Scientist: The target is a DUF2288 domain-containing protein from Gammaproteobacteria, and the binder is an 82-residue minibinder.

The target sequence is: MSDEPVELNAAELRQKLNLETGQLPWSELQRHFARGVVVVADSQLDLIEVAAAFAEDDKTRIEQWIQHKQLARANDEHALNWSEQQPDFWSVVVAPWVIVQEITRH

The starting design is: QSLAERLFYLANKYRGPALLGGYLFFLFHIVKDAEEGLTEEDVEASEKVLKKLKDKYGDDEEVMDAAEEMKEFIEAYKAANN

Backbone model:
């Protein structure tokens, strides 16, 4: 039986992504890092807007954030620092991507 | 050339921040990790990536050849591990 889901509009997508945002310690993120799918969003970016751009395949927006150093694929320097600091992250999955921001504690 | 080798080659061919290289690199790791076992989430993510490749990169013969072989790999994995 053919069952094609209705596409989400922009507001519905963002609501879904917001509801799906979770917390993830580095110990759980590590296996995703090994697969090269961790994306680090600067603390000034809206995590949901970043996730929406991945869900919408908005290559232009993603490349602009990377060019401005606001978004990056996690690298070995990130992993080394995180292994020492053991932070927690806000995370949103847009398969296969795991998009994260470090949680700031005050 | 094995599936893993072809996926790795293509991932490097499309290297950069672009989504395509990341999709291919992810699938390369799925093939490698399958020997130790994949979670249901791994299989589901692989199927979503394959759909994305077909929908967005269907014009690239090399990508689609690899995606079809990967689809067969995932189907065989599911049959062997149900």

Where do they meet?

Colleague: The target site combines a hydrophobic patch, including V37, F54, P96 and W97, with charged residues such as R35 and D57. The binder covers it with its second and third helices. All structures and outcomes here are computed predictions, with no measured affinities behind them.

Scientist: Each mutation is in the binder, and each design is compared with the best design so far. What about I30F with K52E? I30, in helix 2, grazes target R35, while K52, in helix 3, forms a salt bridge with target D57.

Colleague: The modelled interaction gets far weaker, with no reliable placement of the binder. Glutamate would put a negative charge beside target D57, so repulsion is plausible, but the bulkier residue at position 30 could also contribute.

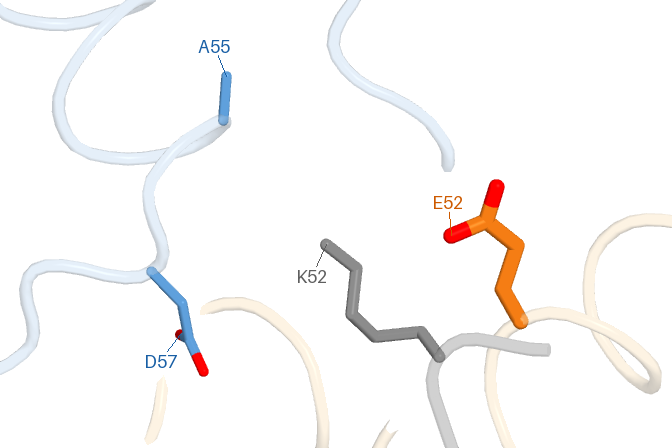
Binder mutation K52E is shown with the old side chain in gray, the new one in orange, and target A55 and D57 in blue. Each close-up shows one of several predicted models, with close polar atoms joined by dashes; the discussion ignores those that don't recur across predictions.

Scientist: Binder F26, in helix 2, rests against target R35, V37 and P96. What does F26Y do?

Colleague: It greatly weakens the modelled interaction and leaves the binding geometry uncertain. Tyrosine adds only a hydroxyl, which suggests that this spot lacks either the room or a hydrogen-bonding partner for it.

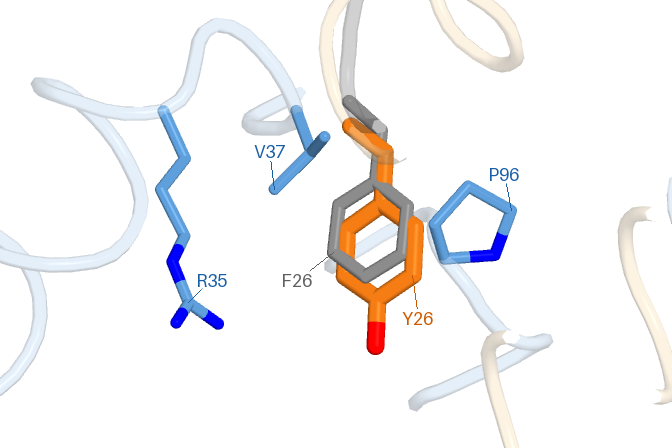
Binder mutation F26Y is shown with target R35, V37 and P96.

Scientist: One turn along, binder H29 lies against target R35. How does H29I fare?

Colleague: The modelled interaction is much weaker, and no dependable pose emerges. Histidine is flat and polar, and branched, hydrophobic isoleucine may be a poor substitute beside an arginine.

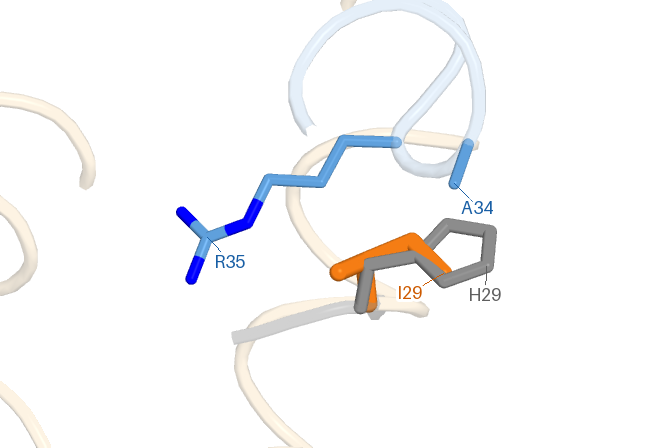
Binder mutation H29I appears with target A34 and R35.

Scientist: What about L19K with F26E? In helix 2, L19 contacts target F54 and W97, while F26 meets target R35, V37 and P96.

Colleague: Together they make the modelled interaction far weaker, without a trustworthy pose. Both put charges where hydrophobic side chains sit, and burying those charges is probably costly. This design cannot separate their effects.

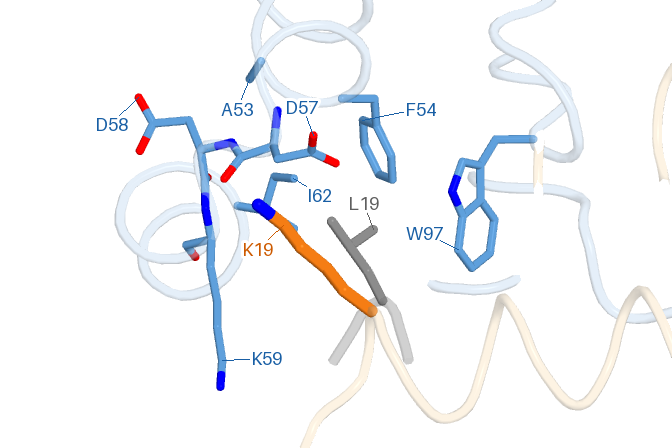
Binder mutation L19K is laid onto the earlier design's pose, near target F54, D57, K59 and W97.

Scientist: Binder G22, also in helix 2, makes only slight contact with target R73 and W97. What happens with G22A?

Colleague: The modelled interaction weakens, and the binder's placement becomes unclear. Alanine usually suits a helix better than glycine, but here even a methyl group may prevent a close approach to the target.

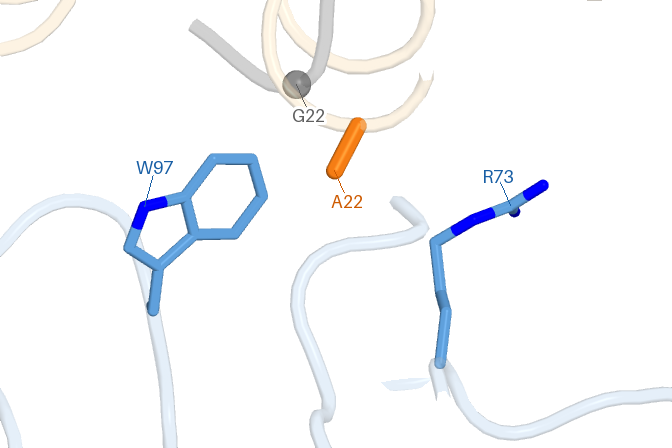
Binder mutation G22A is shown with target R73 and W97.

Scientist: And L19P, replacing the leucine that lies against target F54 and W97?

Colleague: That gives a weaker modelled interaction, with no reliable structure for the complex. Proline lacks leucine's reach toward those aromatic rings and may also distort the beginning of helix 2.

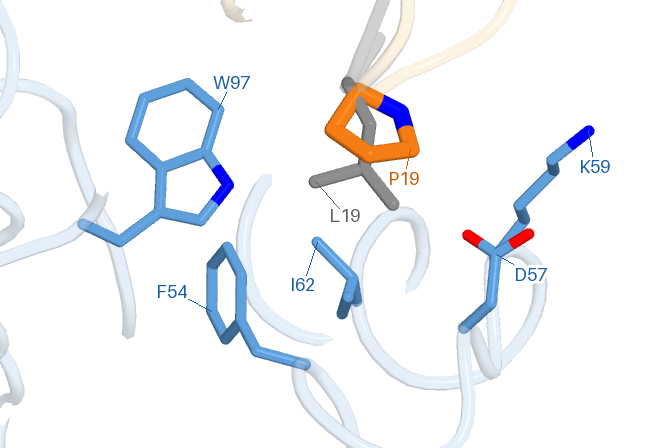
Binder mutation L19P appears among target F54, D57, K59, I62 and W97.

Scientist: Binder P17, in the loop before helix 2, brushes target I66. How does P17V compare?

Colleague: The modelled interaction gets weaker. The pose is too uncertain for contacts to explain why, though a side chain branching next to the backbone might suit this loop poorly.

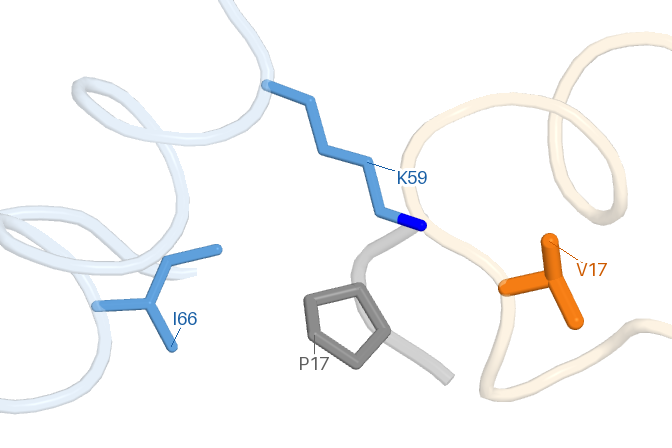
Binder mutation P17V is laid onto the earlier design's pose, with target K59 and I66.

Scientist: What about P17I, at that same light contact with target I66?

Colleague: It also weakens the modelled interaction and leaves the pose unresolved. Isoleucine branches where valine does, so they may share a problem. The starting sequence remains the best design so far.

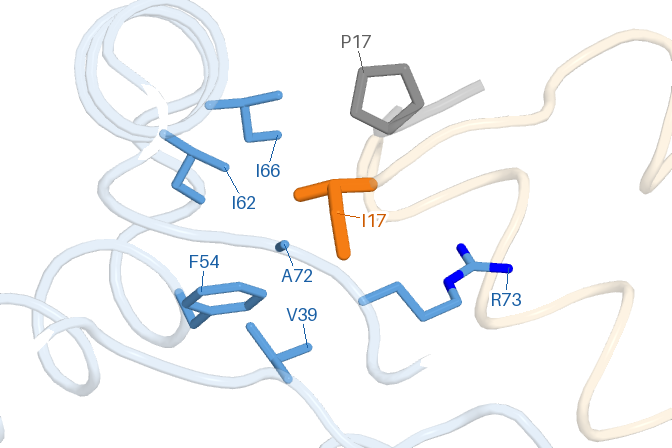
Binder mutation P17I is shown with target residues including V39, F54, I62 and I66.

Scientist: Consider F25L with G58E. F25, in helix 2, sits against target R35 and G36, while G58 is a loop residue with no consistent target contact.

Colleague: The modelled interaction gets stronger, and both mutations are carried forward. Binder L25 only skims target R35, G36 and R73, and binder E58 makes no lasting contact, so the contacts offer no clear explanation. Leucine might relieve crowding, or glutamate might alter the loop, but neither can be credited alone.

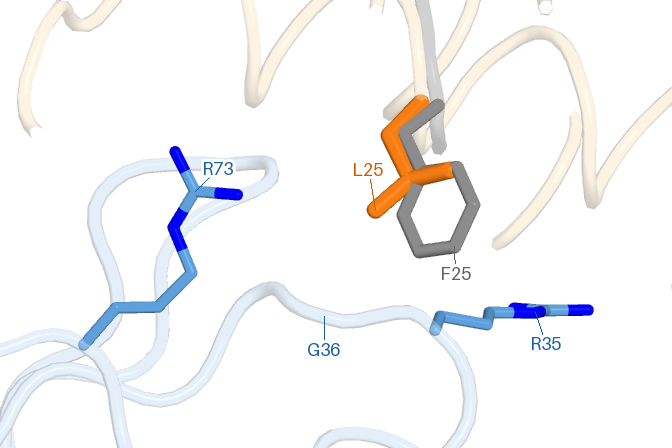
Binder mutation F25L appears with target R35, G36 and R73.

Scientist: In that design, binder K52 touches target D57 and hydrogen-bonds to the backbone of target A55. What follows from K52M?

Colleague: A weaker modelled interaction. Methionine still touches target D57 but loses the hydrogen bond. Elsewhere, binder Y23 gains a hydrogen bond to target W97, and binder L19 loses contact with target D57. Lysine's charged tip probably suits this acidic edge better than a nonpolar chain does.

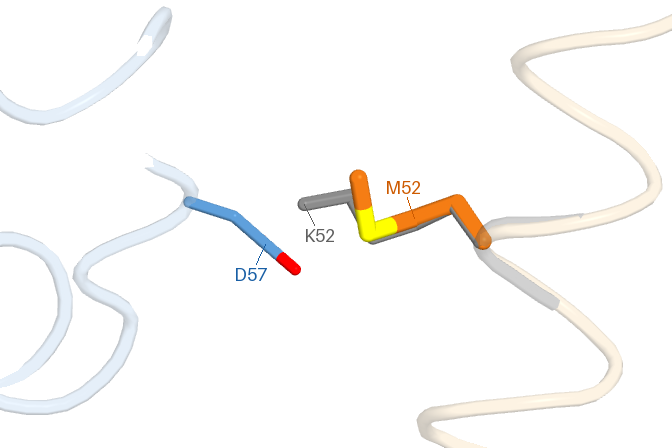
Binder mutation K52M is shown near target D57, with the old binder laid onto the new pose.

Scientist: Binder F26 still nestles against target R35, V37 and P96. What does F26E do alone?

Colleague: The modelled interaction becomes far weaker, with no credible pose. Glutamate could in principle pair with arginine, but this result and the tyrosine result together suggest that the spot favors a wholly nonpolar ring.

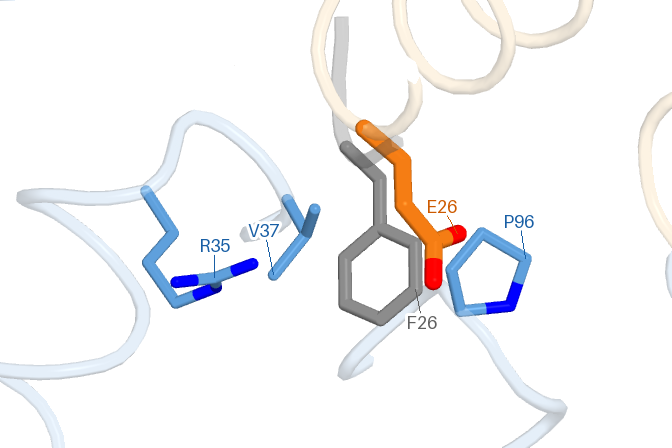
Binder mutation F26E is shown with target R35, V37 and P96.

Scientist: Binder D33, in helix 2, forms a salt bridge with target R35. How about D33H?

Colleague: It weakens the modelled interaction sharply, and the binder cannot be placed with confidence. Histidine is mostly neutral, so losing the charge pairing is a likely cause.

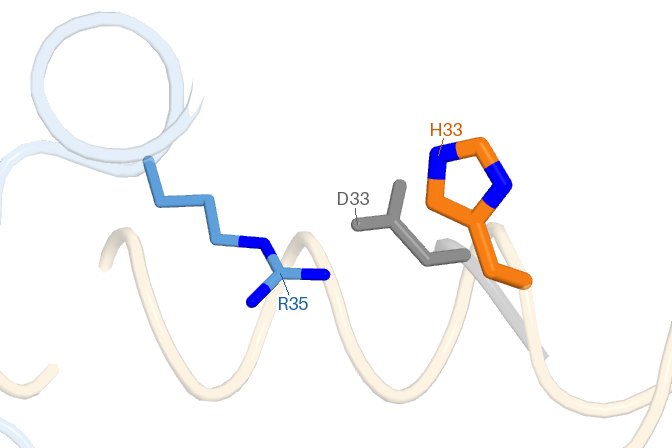
Binder mutation D33H appears beside target R35.

Scientist: And H29D, changing the histidine that leans on target R35?

Colleague: The modelled interaction comes out much weaker, again with uncertain geometry. A negative charge near the arginine is apparently not enough. Since isoleucine also fares badly, histidine's particular shape and hydrogen-bonding ability may both matter.

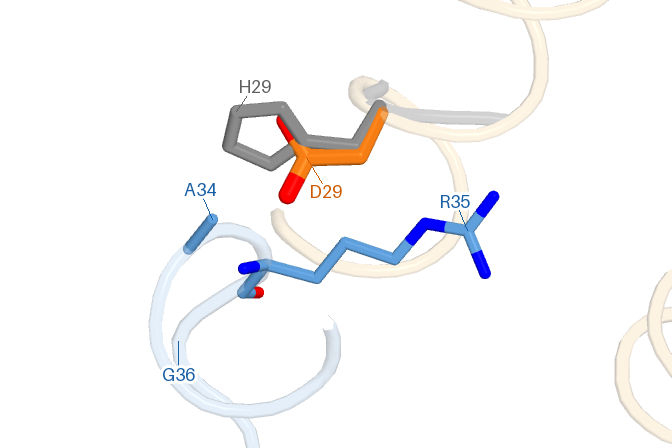
Binder mutation H29D is laid onto the earlier design's pose, with target A34, R35 and G36.

Scientist: In the best design so far, binder P17 rests on target I66. What does P17S do?

Colleague: It strengthens the modelled interaction and is kept. Serine has no persistent target contact, but binder L19 now reaches target K59. Unlike valine or isoleucine, a small polar residue may let the start of helix 2 settle more favorably, although those two designs also lack F25L and G58E.

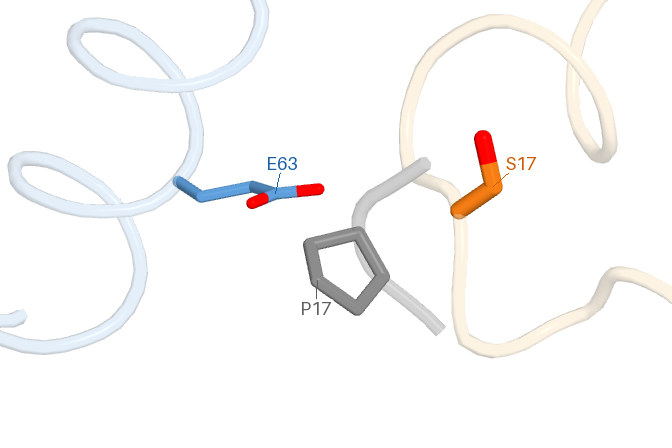
Binder mutation P17S is shown with target E63, with the old binder laid onto the new pose.

Scientist: Next door in helix 2, binder A18 makes a backbone hydrogen bond with target R73. What comes of A18F?

Colleague: A stronger modelled interaction, making this the best design so far. The new ring lies against target V39, F54, I66, R73 and W97. It probably fills a largely hydrophobic hollow that alanine is too short to occupy.

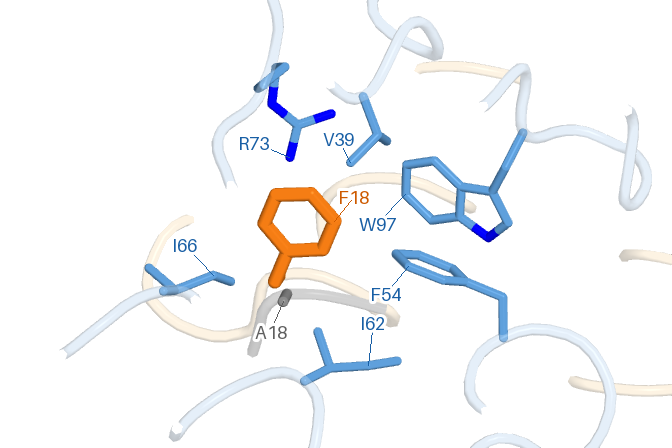
Binder mutation A18F appears among target V39, F54, I62, I66, R73 and W97.

Scientist: Binder L19 now contacts target F54, D57, K59, I62 and W97. How does L19F fare?

Colleague: The modelled interaction gets stronger, so this mutation stays too. Phenylalanine keeps those neighbors except target D57. Binder K56 gains a salt bridge to target D57, while binder Y23 loses its hydrogen bond to that residue and binder Y57 stops packing against target K59. A broad ring may fit the aromatic patch better than leucine, lysine or proline, though the surrounding shifts could contribute.

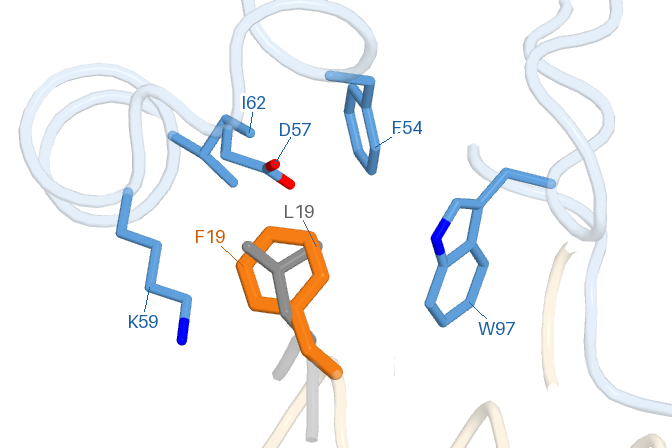
Binder mutation L19F is shown with target F54, D57, K59, I62 and W97.

Scientist: Binder D42, in helix 3, forms salt bridges with target R31 and R35. What about D42E?

Colleague: Although the charge is unchanged, the modelled interaction gets far weaker. Glutamate keeps the bridge to target R35 but loses the one to target R31. Its extra methylene probably moves the carboxylate out of position for engaging both.

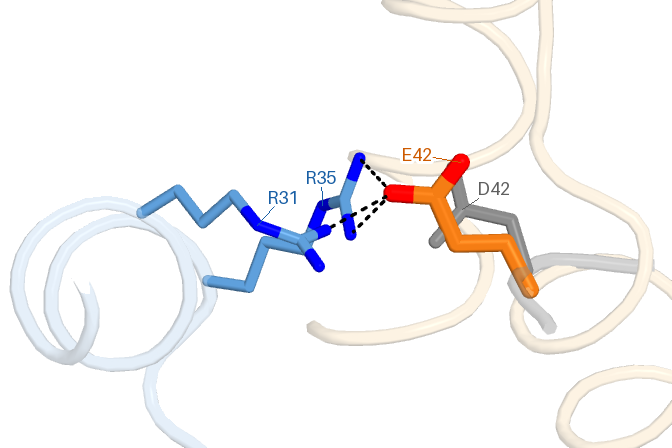
Binder mutation D42E appears with target R31 and R35.

Scientist: What happens with D33Y and K52N together? D33 has its salt bridge to target R35, and K52 has one to target D57.

Colleague: The pair leaves the modelled interaction much weaker. Tyrosine lies against target A34 and R35, while asparagine makes no stable contact. Binder H29 gains packing against target A34, as does binder A45 against target P96. That packing apparently cannot make up for the lost salt bridges, though each mutation's share is unknown.

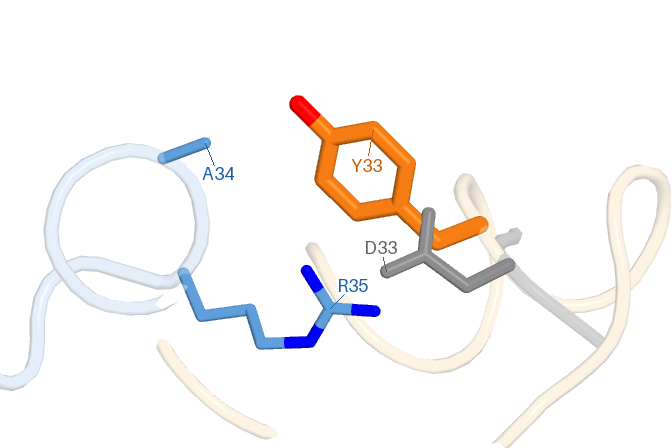
Binder mutation D33Y is shown with target A34 and R35.

Scientist: Which design is best overall?

Colleague: The one carrying P17S, A18F, L19F, F25L and G58E. Its modelled interaction is far stronger than the starting design's, and its interface is predicted with confidence.

Its sequence is: QSLAERLFYLANKYRGSFFLGGYLLFLFHIVKDAEEGLTEEDVEASEKVLKKLKDKYEDDEEVMDAAEEMKEFIEAYKAANN

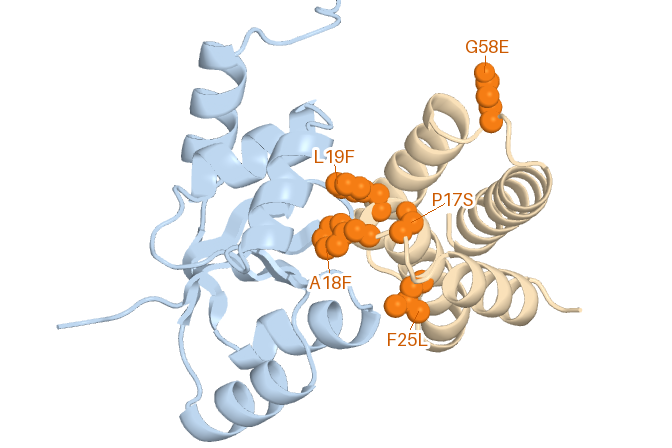
The final complex has the target in pale blue and the binder in pale orange, with side chains that differ from the start as orange spheres.

Scientist: So what does this target want from a binder?

Colleague: The predictions favor an aromatic face on helix 2. Binder F18 and F19 cover the patch around target F54 and W97, binder Y23 meets target P96 and W97, and binder F26 fits against target R35, V37 and P96. From helix 3, binder V49 adds nonpolar contact with target P96.

Around that face, they favor precisely placed polar groups. Binder D33 pairs with target R35, and binder D42 with target R31 and R35. Binder H29 lies along target R35 and hydrogen-bonds to the backbone of target A34. Binder K52 and K56 pair with target D57, and binder Y57 hydrogen-bonds to target K59.

Small residues are preferred at binder positions 17 and 22, namely serine and glycine, while L25 and E58 are supported only as a pair. The predictions argue against valine or isoleucine at 17, proline at 19, added bulk at 22, a hydroxyl or negative charge at 26, and isoleucine or aspartate at 29. They also disfavor removing the charges at 33 and 52, or lengthening the acid at 42.